The target is a DUF4754 domain-containing protein from Gammaproteobacteria: MDKEYKTLINKALERFYFRLSASGAHAERAARDSLTRAIRSLYDVAFYADDLDALNELSDLIWAAECGEHIEPYKLGNIA

The starting antibody Fv, numbered sequentially along each chain (H: heavy, L: light; target residues unprefixed), is: VH: EVQLQQSGTVLARPGASVKMSCEASGYTFTKYKMHWVKQRPGQGLEWIGAIYPPKGYTSYIQKFKGKAKLTAVTSTTSVYMELSSLTNEDSAVYYCTLKEFGKVDSYWGQGTLVTVSA VL: EIVLTQSPVTLSVTPGDSVSLSCRASRDIRALLHWFQQTSHESPRLLIKYANQLLSGIPSRFSGSGSGTDFTLSINSVETEDFGMYFCQQDVLYEQTFGGGTKLEIK

Predicted starting complex, target first:
């Protein structure tokens, strides 16, 4: 999956975890819905671009988000 | 080499529950998700749901929510499917299939025949 | 919600004939369509992924085409081991559905 997708997923995760740290259980559902929608938007981009590698990985991430599972941020290499 | 071994034939009465197993070997268990598929005699294939064994998260098609329950045991690299409130419509061969995360290539078990009869 | 409709339901041919099996999706699924074969009492096996990508070890007489809603599996010069059931499958997102199948049988 291209680095651009991974970067955007990491930003969505960062926002998600920030909202969790600021709020209780009711905020978790809303934050998780927002995370899921963000990943789904990337899936839609990959879908119309026929990006088969991205589609497979993004579908699994959508499933994890909907199930309420922890998603590890991508490691995108070192910053010089 | 990847191998899936499913448990043997089950004979059950209506209203009972059955639990069947799919033991996987020859791969890294944490990189795979396990899907389950139903095939009634003379019928097509019907996707039931999937489990990601390392995290235990599951998804089911609406028809099987409440009917099927998937669980995983990492130490034995096994997935179990329990079918509850059995009826004649549950008489079928049930396959487990293994798919690597982010891929469509799959490995299939040999199937478990379930027969529900009064 | 995505429905796959396969046709014909049964296709009777003589070994050596060339055939085409159809799968139609109820909405645009791009190339997220896969073909499975099930012969005799064996488990299904994947023949073609992403509409047209033949898996390793599958004979070159099999080919796939299509995108969007209309997909075709072609068998050039059917051999006796090819008789059996053929299923299409879609996997948009993570939930899968199968077509009803086409039975390829000897005339």
């Amino acid at each position: 999956m291209d680095k651009e997708y991974k970067t955007l997923i990491n930003k969505a995760l960062e926002r998600f975890y920030f909202r969790l740290s600021a709020s209780g259980a009711h905020a978790e559902r809303a934050a998780r819905d927002s995370l899921t929608r963000a990943i789904r938007s990337l899936y839609d981009v990959a879908f119309y671009a026929d990006d088969l590698d991205a589609l497979n990985e993004l579908s699994d991430l959508i499933w994890a988000a909907e199930c309420g599972e922890h998603i590890e941020p991508y490691k995108l290499g070192n910053i010089a | 080499e990847v191998q899936l071994q499913q448990s043997g034939t089950v004979l059950a009465r209506p209203g009972a529950s059955v639990k069947m197993s799919c033991e996987a070997s020859g791969y890294t268990f944490t990189k795979y998700k396990m899907h389950w598929v139903k095939q009634r005699p003379g019928q097509g294939l019907e996707w039931i749901g999937a489990i990601y064994p390392p995290k235990g998260y599951t998804s089911y098609i609406q028809k099987f929510k409440g009917k099927a329950k998937l669980t995983a045991v990492t130490s034995t690299t096994s997935v179990y499917m329990e079918l509850s409130s059995l009826t004649n419509e549950d008489s079928a061969v049930y396959y487990c299939t293994l798919k690597e995360f982010g891929k469509v290539d799959s490995y299939w078990g040999q199937g478990t025949l379930v027969t529900v009869s009064a | 919600e995505i429905v796959l409709t396969q046709s014909p339901v049964t296709l009777s041919v003589t070994p050596g004939d060339s055939v085409s099996l159809s799968c139609r999706a109820s909405r645009d699924i791009r190339a997220l369509l896969h073909w499975f074969q099930q012969t005799s009492h064996e488990s299904p096996r994947l023949l073609i992924k992403y509409a047209n990508q033949l898996l390793s070890g599958i004979p070159s007489r099999f080919s796939g085409s299509g995108s969007g809603t209309d997909f075709t599996l072609s068998i050039n010069s059917v051999e006796t081991e090819d008789f059996g059931m053929y299923f299409c499958q879609q996997d948009v997102l993570y939930e899968q559905t199968f077509g009803g199948g086409t039975k390829l049988e000897i005339k």

All structures and binding outcomes here are computed, and none has been tested by experiment.

The first step puts asparagine in place of both H:Lys31 and L:Asp91, which is predicted neither to help nor to hurt binding. H:31 has no stable contact either way, and L:91 only grazes Tyr43, now also Asn56. The starting Fv remains the working design.

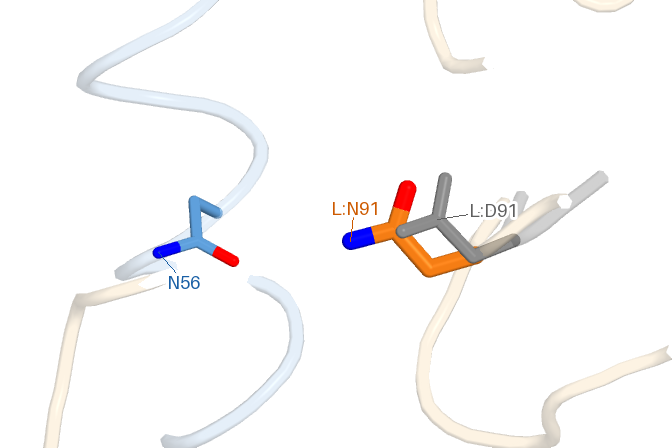
Asparagine in place of L:Asp91 near Asn56, with the old side chain gray, the new one orange and target residues blue. Here and below, any dashes link polar atoms that lie close in one sampled model; the description keeps to bonds found in a majority of the models.

With asparagine in place of H:Lys31, lysine in place of H:Tyr52 and phenylalanine in place of H:Asp105, the modelled variant binds far more strongly. In CDR-H2, H:52 trades packing on Trp63 for a salt bridge with Glu69, and H:Lys103 gains one with Asp53. H:31 and H:105 make no lasting contact before or after. Positive charge plausibly suits this acidic surface, though no swap is isolated. All three enter the working design.

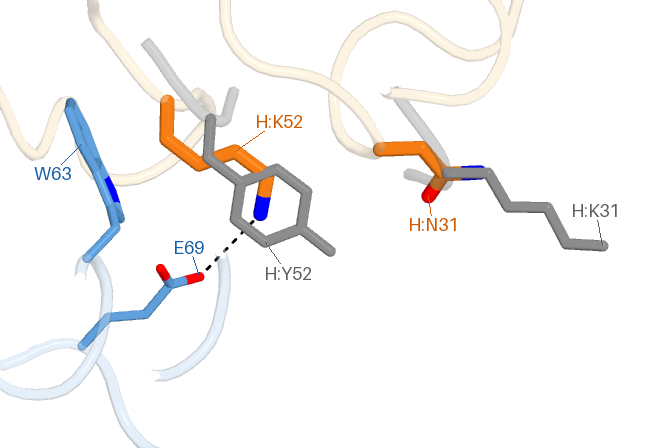
Lysine in place of H:Tyr52 and asparagine in place of H:Lys31, with Trp63 and Glu69.

Asparagine in place of L:Arg30, with alanine in place of L:Val92, sharply diminishes predicted affinity. The CDR-L1 arginine packs on Phe47 and Tyr48, hydrogen-bonds to their backbones and forms a salt bridge with Asp50. The shorter, neutral asparagine loses Tyr48 and offers Asp50 only a hydrogen bond. L:92 trades Phe47 packing for a backbone bond to Tyr43, while L:Leu93 loses Tyr43. Neither swap is kept.

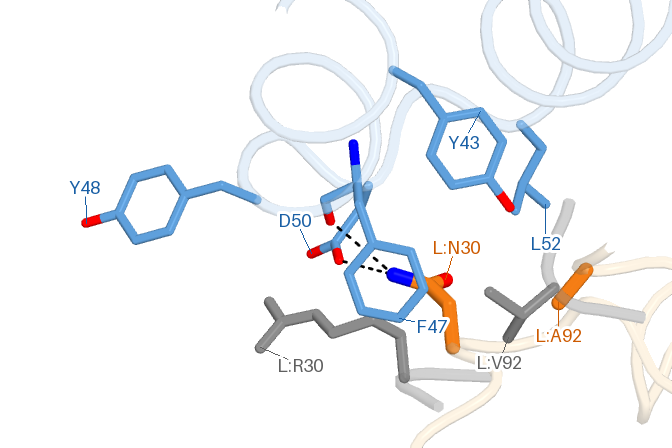
Asparagine in place of L:Arg30 and alanine in place of L:Val92, with Tyr43, Phe47, Tyr48 and Asp50.

With tryptophan in place of L:Arg30, valine in place of L:Leu32 and asparagine in place of L:Leu93, the computed association deteriorates greatly. The variant cannot be placed reliably, so its contacts are unknown. The original leucines cover Phe47 and Leu55 (L:32) and Tyr43 (L:93), so the swaps may disturb much of this hydrophobic patch at once. They are dropped.

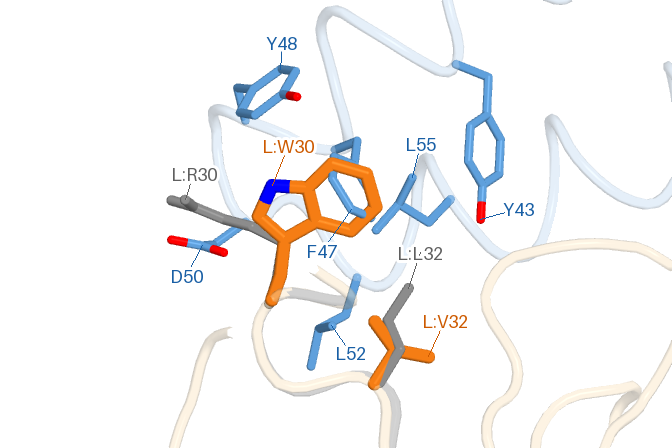
Tryptophan in place of L:Arg30 and valine in place of L:Leu32, laid onto the earlier pose near Phe47, Asp50 and Leu55.

The variant with phenylalanine in place of both H:Tyr57 and L:Gln96 is expected to bind more tightly than the working design. Without its hydroxyl, the H:57 ring still lies against Cys67, Gly68 and Glu69 and now also reaches Trp63, to which H:Ser59 gains a hydrogen bond. L:96 makes no steady contact in either form. A closer fit around Trp63 may be the reason, and both swaps are carried forward.

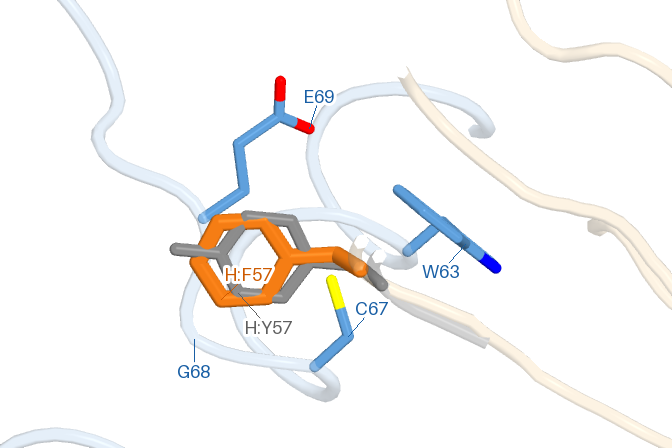
Phenylalanine in place of H:Tyr57, with Trp63, Cys67, Gly68 and Glu69.

After isoleucine in place of L:Leu93 and valine in place of L:Tyr94, predicted binding is reduced. The isoleucine keeps Tyr43 and adds Ile62 packing and a backbone bond to Ser59. But the CDR-L3 tyrosine spans Ile62, Trp63 and Glu66 and hydrogen-bonds to the glutamate, whereas valine reaches only Trp63. That loss probably outweighs the gains, and the working design stands.

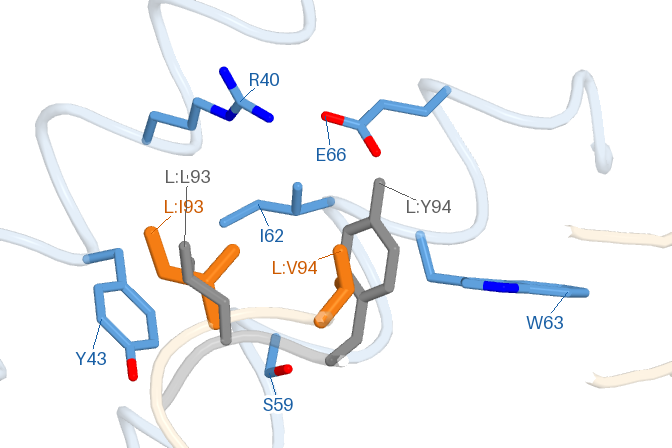
Isoleucine in place of L:Leu93 and valine in place of L:Tyr94, with Tyr43, Ile62, Trp63 and Glu66.

Phenylalanine in place of H:Ser59, with leucine in place of L:Gln53, neither helps nor hurts computed binding. The ring packs on Trp63 as serine does but lacks its hydrogen bond, which suggests that bond is dispensable. L:53 loses only a marginal touch on Leu52. Neither swap is adopted.

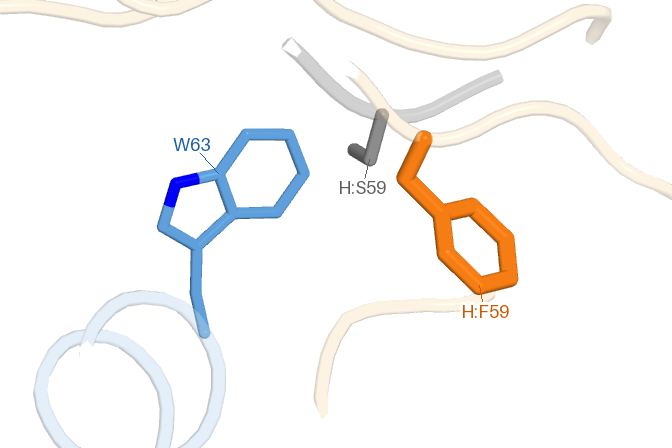
Phenylalanine in place of H:Ser59, with Trp63.

With phenylalanine in place of H:Ala50, leucine in place of H:Lys103 and tyrosine in place of L:Val92, the variant is predicted to bind far less strongly. The new rings add packing, H:50 on Trp63 and L:92 on Tyr43. Leucine in CDR-H3 still rests on Asn56 but cannot pair with Asp53, and H:Ser59 loses its hydrogen bond. Added bulk apparently does not make up for the lost charge, and may itself crowd the site. The swaps are discarded.

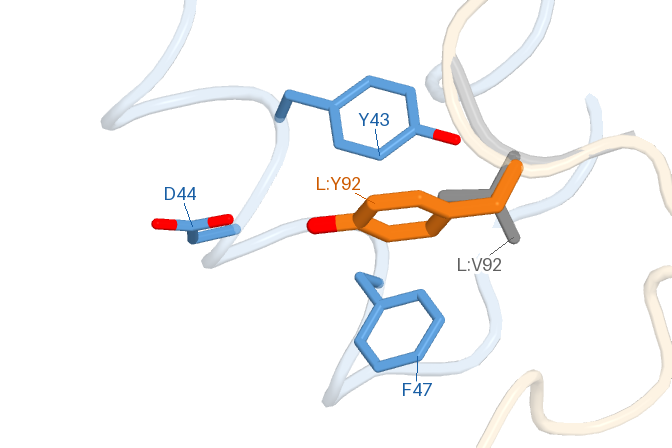
Tyrosine in place of L:Val92, with Tyr43 and Phe47.

Histidine in place of H:Phe57, with phenylalanine in place of L:Tyr94, diminishes modelled affinity. Histidine loses Gly68 but hydrogen-bonds to the Cys67 backbone. Phenylalanine preserves the packing at L:94 yet has no hydroxyl for Glu66. New backbone bonds from L:93 and L:94 to Ser59 seem not to compensate, and nothing is kept.

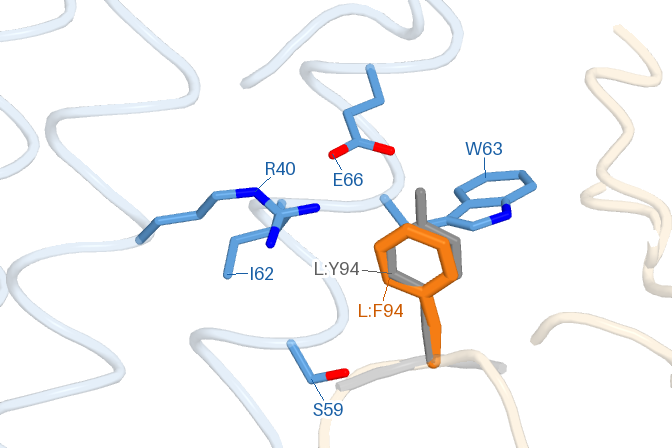
Phenylalanine in place of L:Tyr94, with Ser59, Ile62, Trp63 and Glu66.

With threonine in place of H:Ser59, arginine in place of H:Lys103 and serine in place of L:Arg30, the predicted association deteriorates. Threonine reproduces the contacts with Trp63. Arginine, though still positive, only brushes Asp53 and Asn56. Serine keeps Phe47 but loses Tyr48 and reduces the Asp50 salt bridge to a hydrogen bond. The lost ion pairs are the likely cost, and the working design is unchanged.

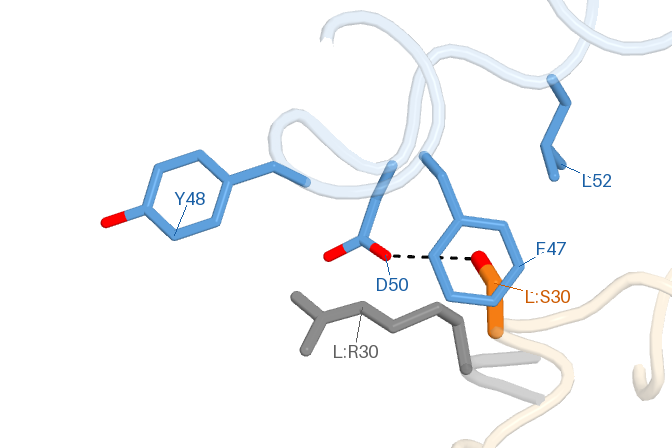
Serine in place of L:Arg30, with Phe47, Tyr48 and Asp50.

The variant with glycine in place of H:Lys52 and phenylalanine in place of L:Tyr94 is expected to bind much less tightly. In the working design the lysine packs on Trp63 as well as pairing with Glu69; glycine, with no side chain, does neither. L:Phe94 here holds only Ile62, and H:Ser59 loses its hydrogen bond. The grip around Trp63 appears to loosen from several sides, and both swaps are dropped.

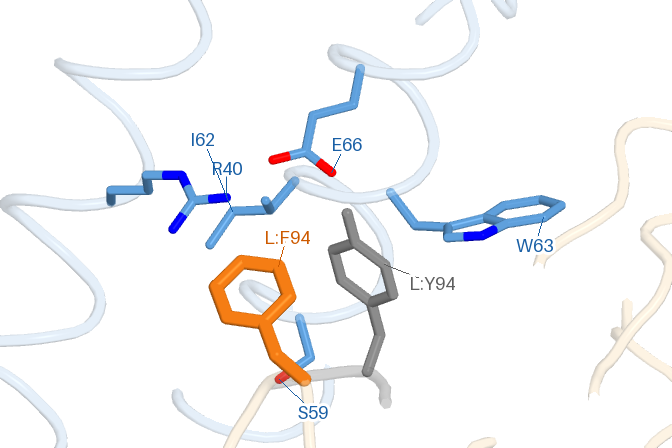
Phenylalanine in place of L:Tyr94, with Ile62, Trp63 and Glu66.

After leucine in place of H:Ala50, alanine in place of L:Asp28 and phenylalanine in place of L:Arg30, computed binding is greatly reduced. L:Phe30 packs on Phe47 and Leu55 but gives up Tyr48 and Asp50, while L:28 loses only glancing contacts. H:Leu50 gains packing on Trp63 as H:Ser59 loses it. H:Lys103 lets go of Asp53 and Asn56, and new bonds from H:Lys99 to Asn56 and Asp60 apparently cannot offset the losses. None of the swaps stays.

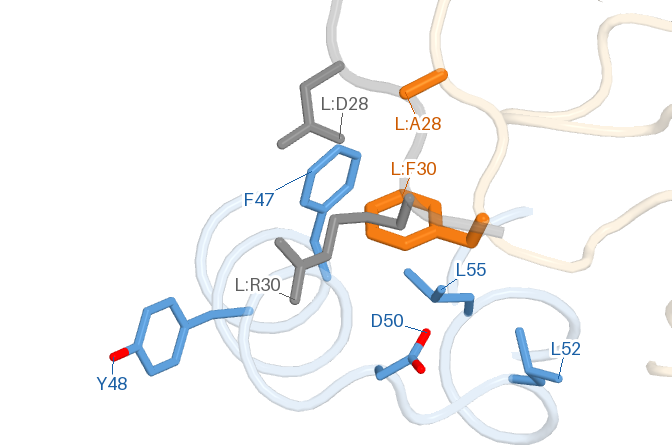
Phenylalanine in place of L:Arg30 and alanine in place of L:Asp28, with Phe47, Tyr48, Asp50 and Leu55.

Leucine in place of H:Phe57, valine in place of L:Ile29 and methionine in place of L:Leu32 together hurt predicted binding badly. H:Leu57 misses Trp63 and Gly68, L:Met32 keeps Leu55 but not Phe47, and L:29 remains peripheral. Every swap preserves hydrophobicity, so shape probably matters at these aromatic target residues. The working design is retained.

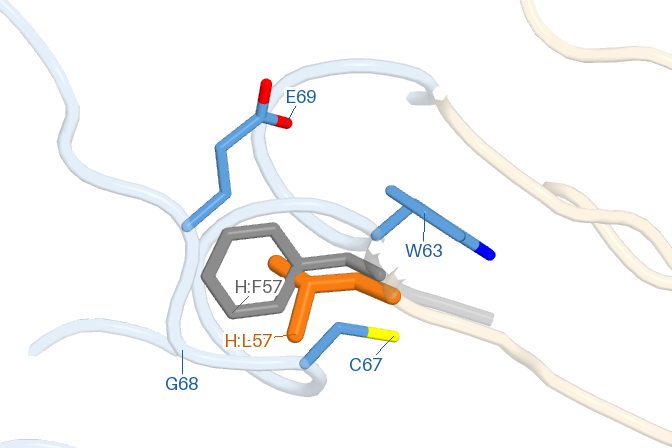
Leucine in place of H:Phe57, with Trp63, Cys67, Gly68 and Glu69.

With valine in place of H:Thr58 and phenylalanine in place of L:Leu32, the modelled variant binds far less strongly. No dependable pose emerges to explain why. The threonine only skims Trp63 and Cys67, while the leucine sits against Phe47 and Leu55, where a rigid ring might not fit. Both swaps are set aside.

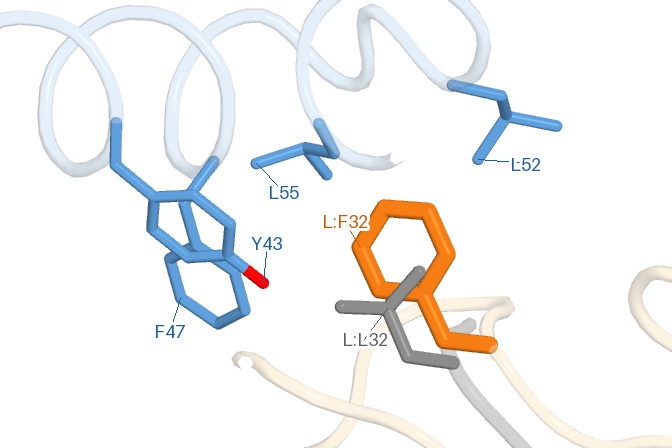
Phenylalanine in place of L:Leu32, with Phe47 and Leu55.

Tryptophan in place of H:Ala50, glutamine in place of H:Gly102 and leucine in place of L:Asp91 steeply diminish expected affinity. The variant's position on the target is uncertain. The original residues lie just within reach of Trp63 (H:50), Asn56 and Asp60 (H:102), and Tyr43 and Asn56 (L:91), so light contact may not mean spare room. The swaps are not kept.

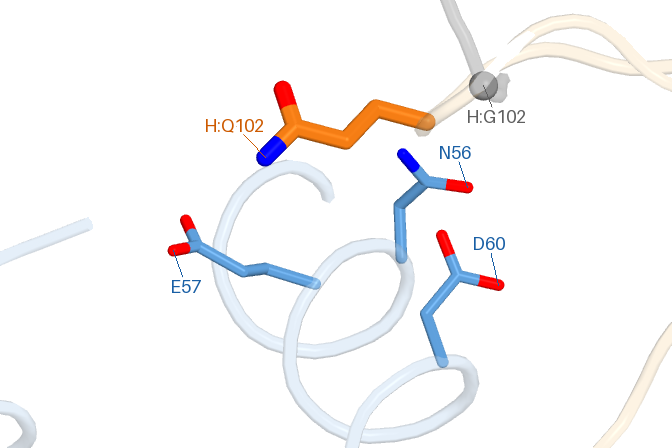
Glutamine in place of H:Gly102, with Asn56, Glu57 and Asp60.

With arginine in place of both L:Asp28 and L:Tyr94, and alanine in place of L:Leu93, the computed association deteriorates severely. No trustworthy complex results. The swaps remove the CDR-L3 side chains covering Tyr43, Ile62, Trp63 and Glu66, and extra positive charge seems no substitute, even on an acidic target. The working design stays.

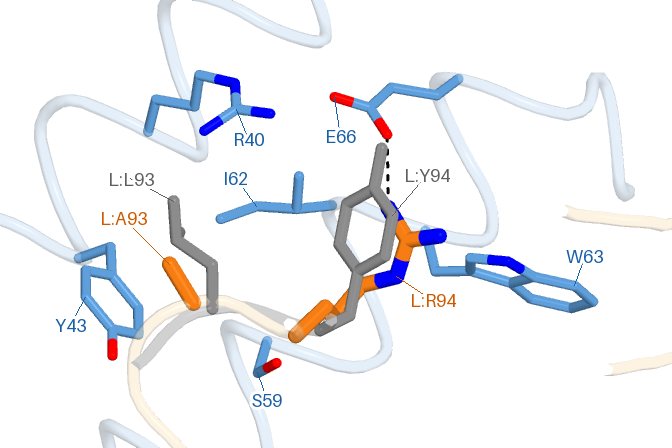
Arginine in place of L:Tyr94 and alanine in place of L:Leu93, with Tyr43, Ile62, Trp63 and Glu66.

The variant with tyrosine in place of H:Phe57, leucine in place of H:Thr58 and phenylalanine in place of L:Tyr94 is predicted to bind less tightly. Restoring tyrosine at H:57 undoes both the ring's packing on Trp63 and the H:Ser59 hydrogen bond, mirroring their earlier gain. H:58 stays marginal, and L:94 loses Glu66. Either site could account for the decline, and the swaps are discarded.

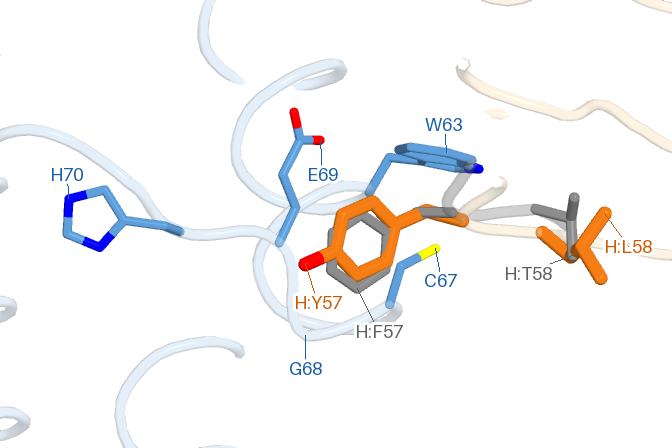
Tyrosine in place of H:Phe57 and leucine in place of H:Thr58, with Trp63, Cys67, Gly68 and Glu69.

After methionine in place of both H:Thr58 and L:Arg30, and tryptophan in place of L:Asp28, modelled binding is much reduced. The pose is too uncertain to read contacts from. H:58 and L:28 start at the fringe of the interface, whereas methionine at L:30 has arginine's flexibility without its charge for Asp50, a plausible cause. These swaps are dropped.

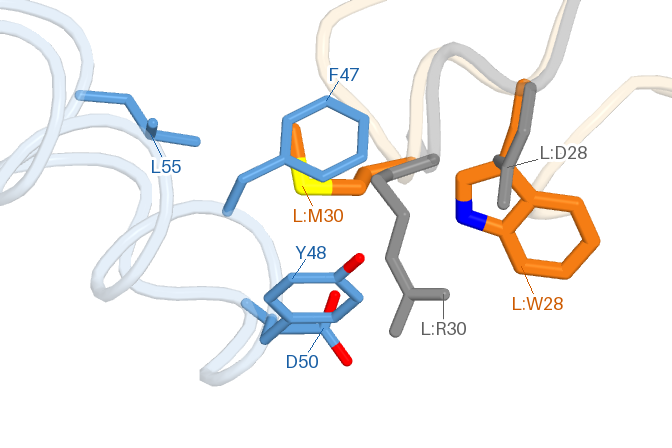
Methionine in place of L:Arg30 and tryptophan in place of L:Asp28, with Phe47, Tyr48 and Asp50.

The best design overall comes from the fifth step and carries H:Asn31, H:Lys52, H:Phe57, H:Phe105 and L:Phe96. It is predicted to bind far better than the starting Fv, with moderate confidence in the interface.

Its sequence is: VH: EVQLQQSGTVLARPGASVKMSCEASGYTFTNYKMHWVKQRPGQGLEWIGAIKPPKGFTSYIQKFKGKAKLTAVTSTTSVYMELSSLTNEDSAVYYCTLKEFGKVFSYWGQGTLVTVSA VL: EIVLTQSPVTLSVTPGDSVSLSCRASRDIRALLHWFQQTSHESPRLLIKYANQLLSGIPSRFSGSGSGTDFTLSINSVETEDFGMYFCQQDVLYEFTFGGGTKLEIK

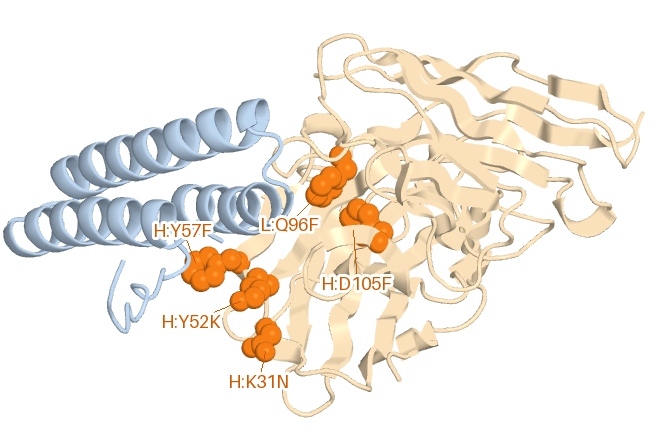
The whole final complex, with the target pale blue, the binder pale orange and side chains that differ from the start as orange spheres.

For this target, the predictions favor long, positive side chains placed against its carboxylates: L:Arg30 at Asp50, H:Lys103 at Asp53, H:Lys52 at Glu69 and H:Lys33 at Asp60. They also favor closely fitted packing on its aromatic residues. Trp63 is surrounded by H:Lys33, H:Lys52, H:Phe57, H:Ser59 and L:Tyr94, whose hydroxyl reaches Glu66. Phe47 takes L:Arg30 and the aliphatic L:Leu32 and L:Val92, and Tyr43 takes L:Leu93. L:Tyr50 packs on Leu52 and hydrogen-bonds to Asn56, though it and H:Lys33 are never varied.

The predictions disfavor replacing L:Arg30, L:Leu32, L:Tyr94, H:Phe57, H:Lys52 or H:Lys103, even with similar residues where those are tried, and they disfavor enlarging H:Ala50. H:Ser59 and L:Gln53 appear more tolerant. Because every step combines swaps, these preferences are inferences, best supported at L:Arg30 and L:Tyr94, where every replacement accompanies weaker predicted binding.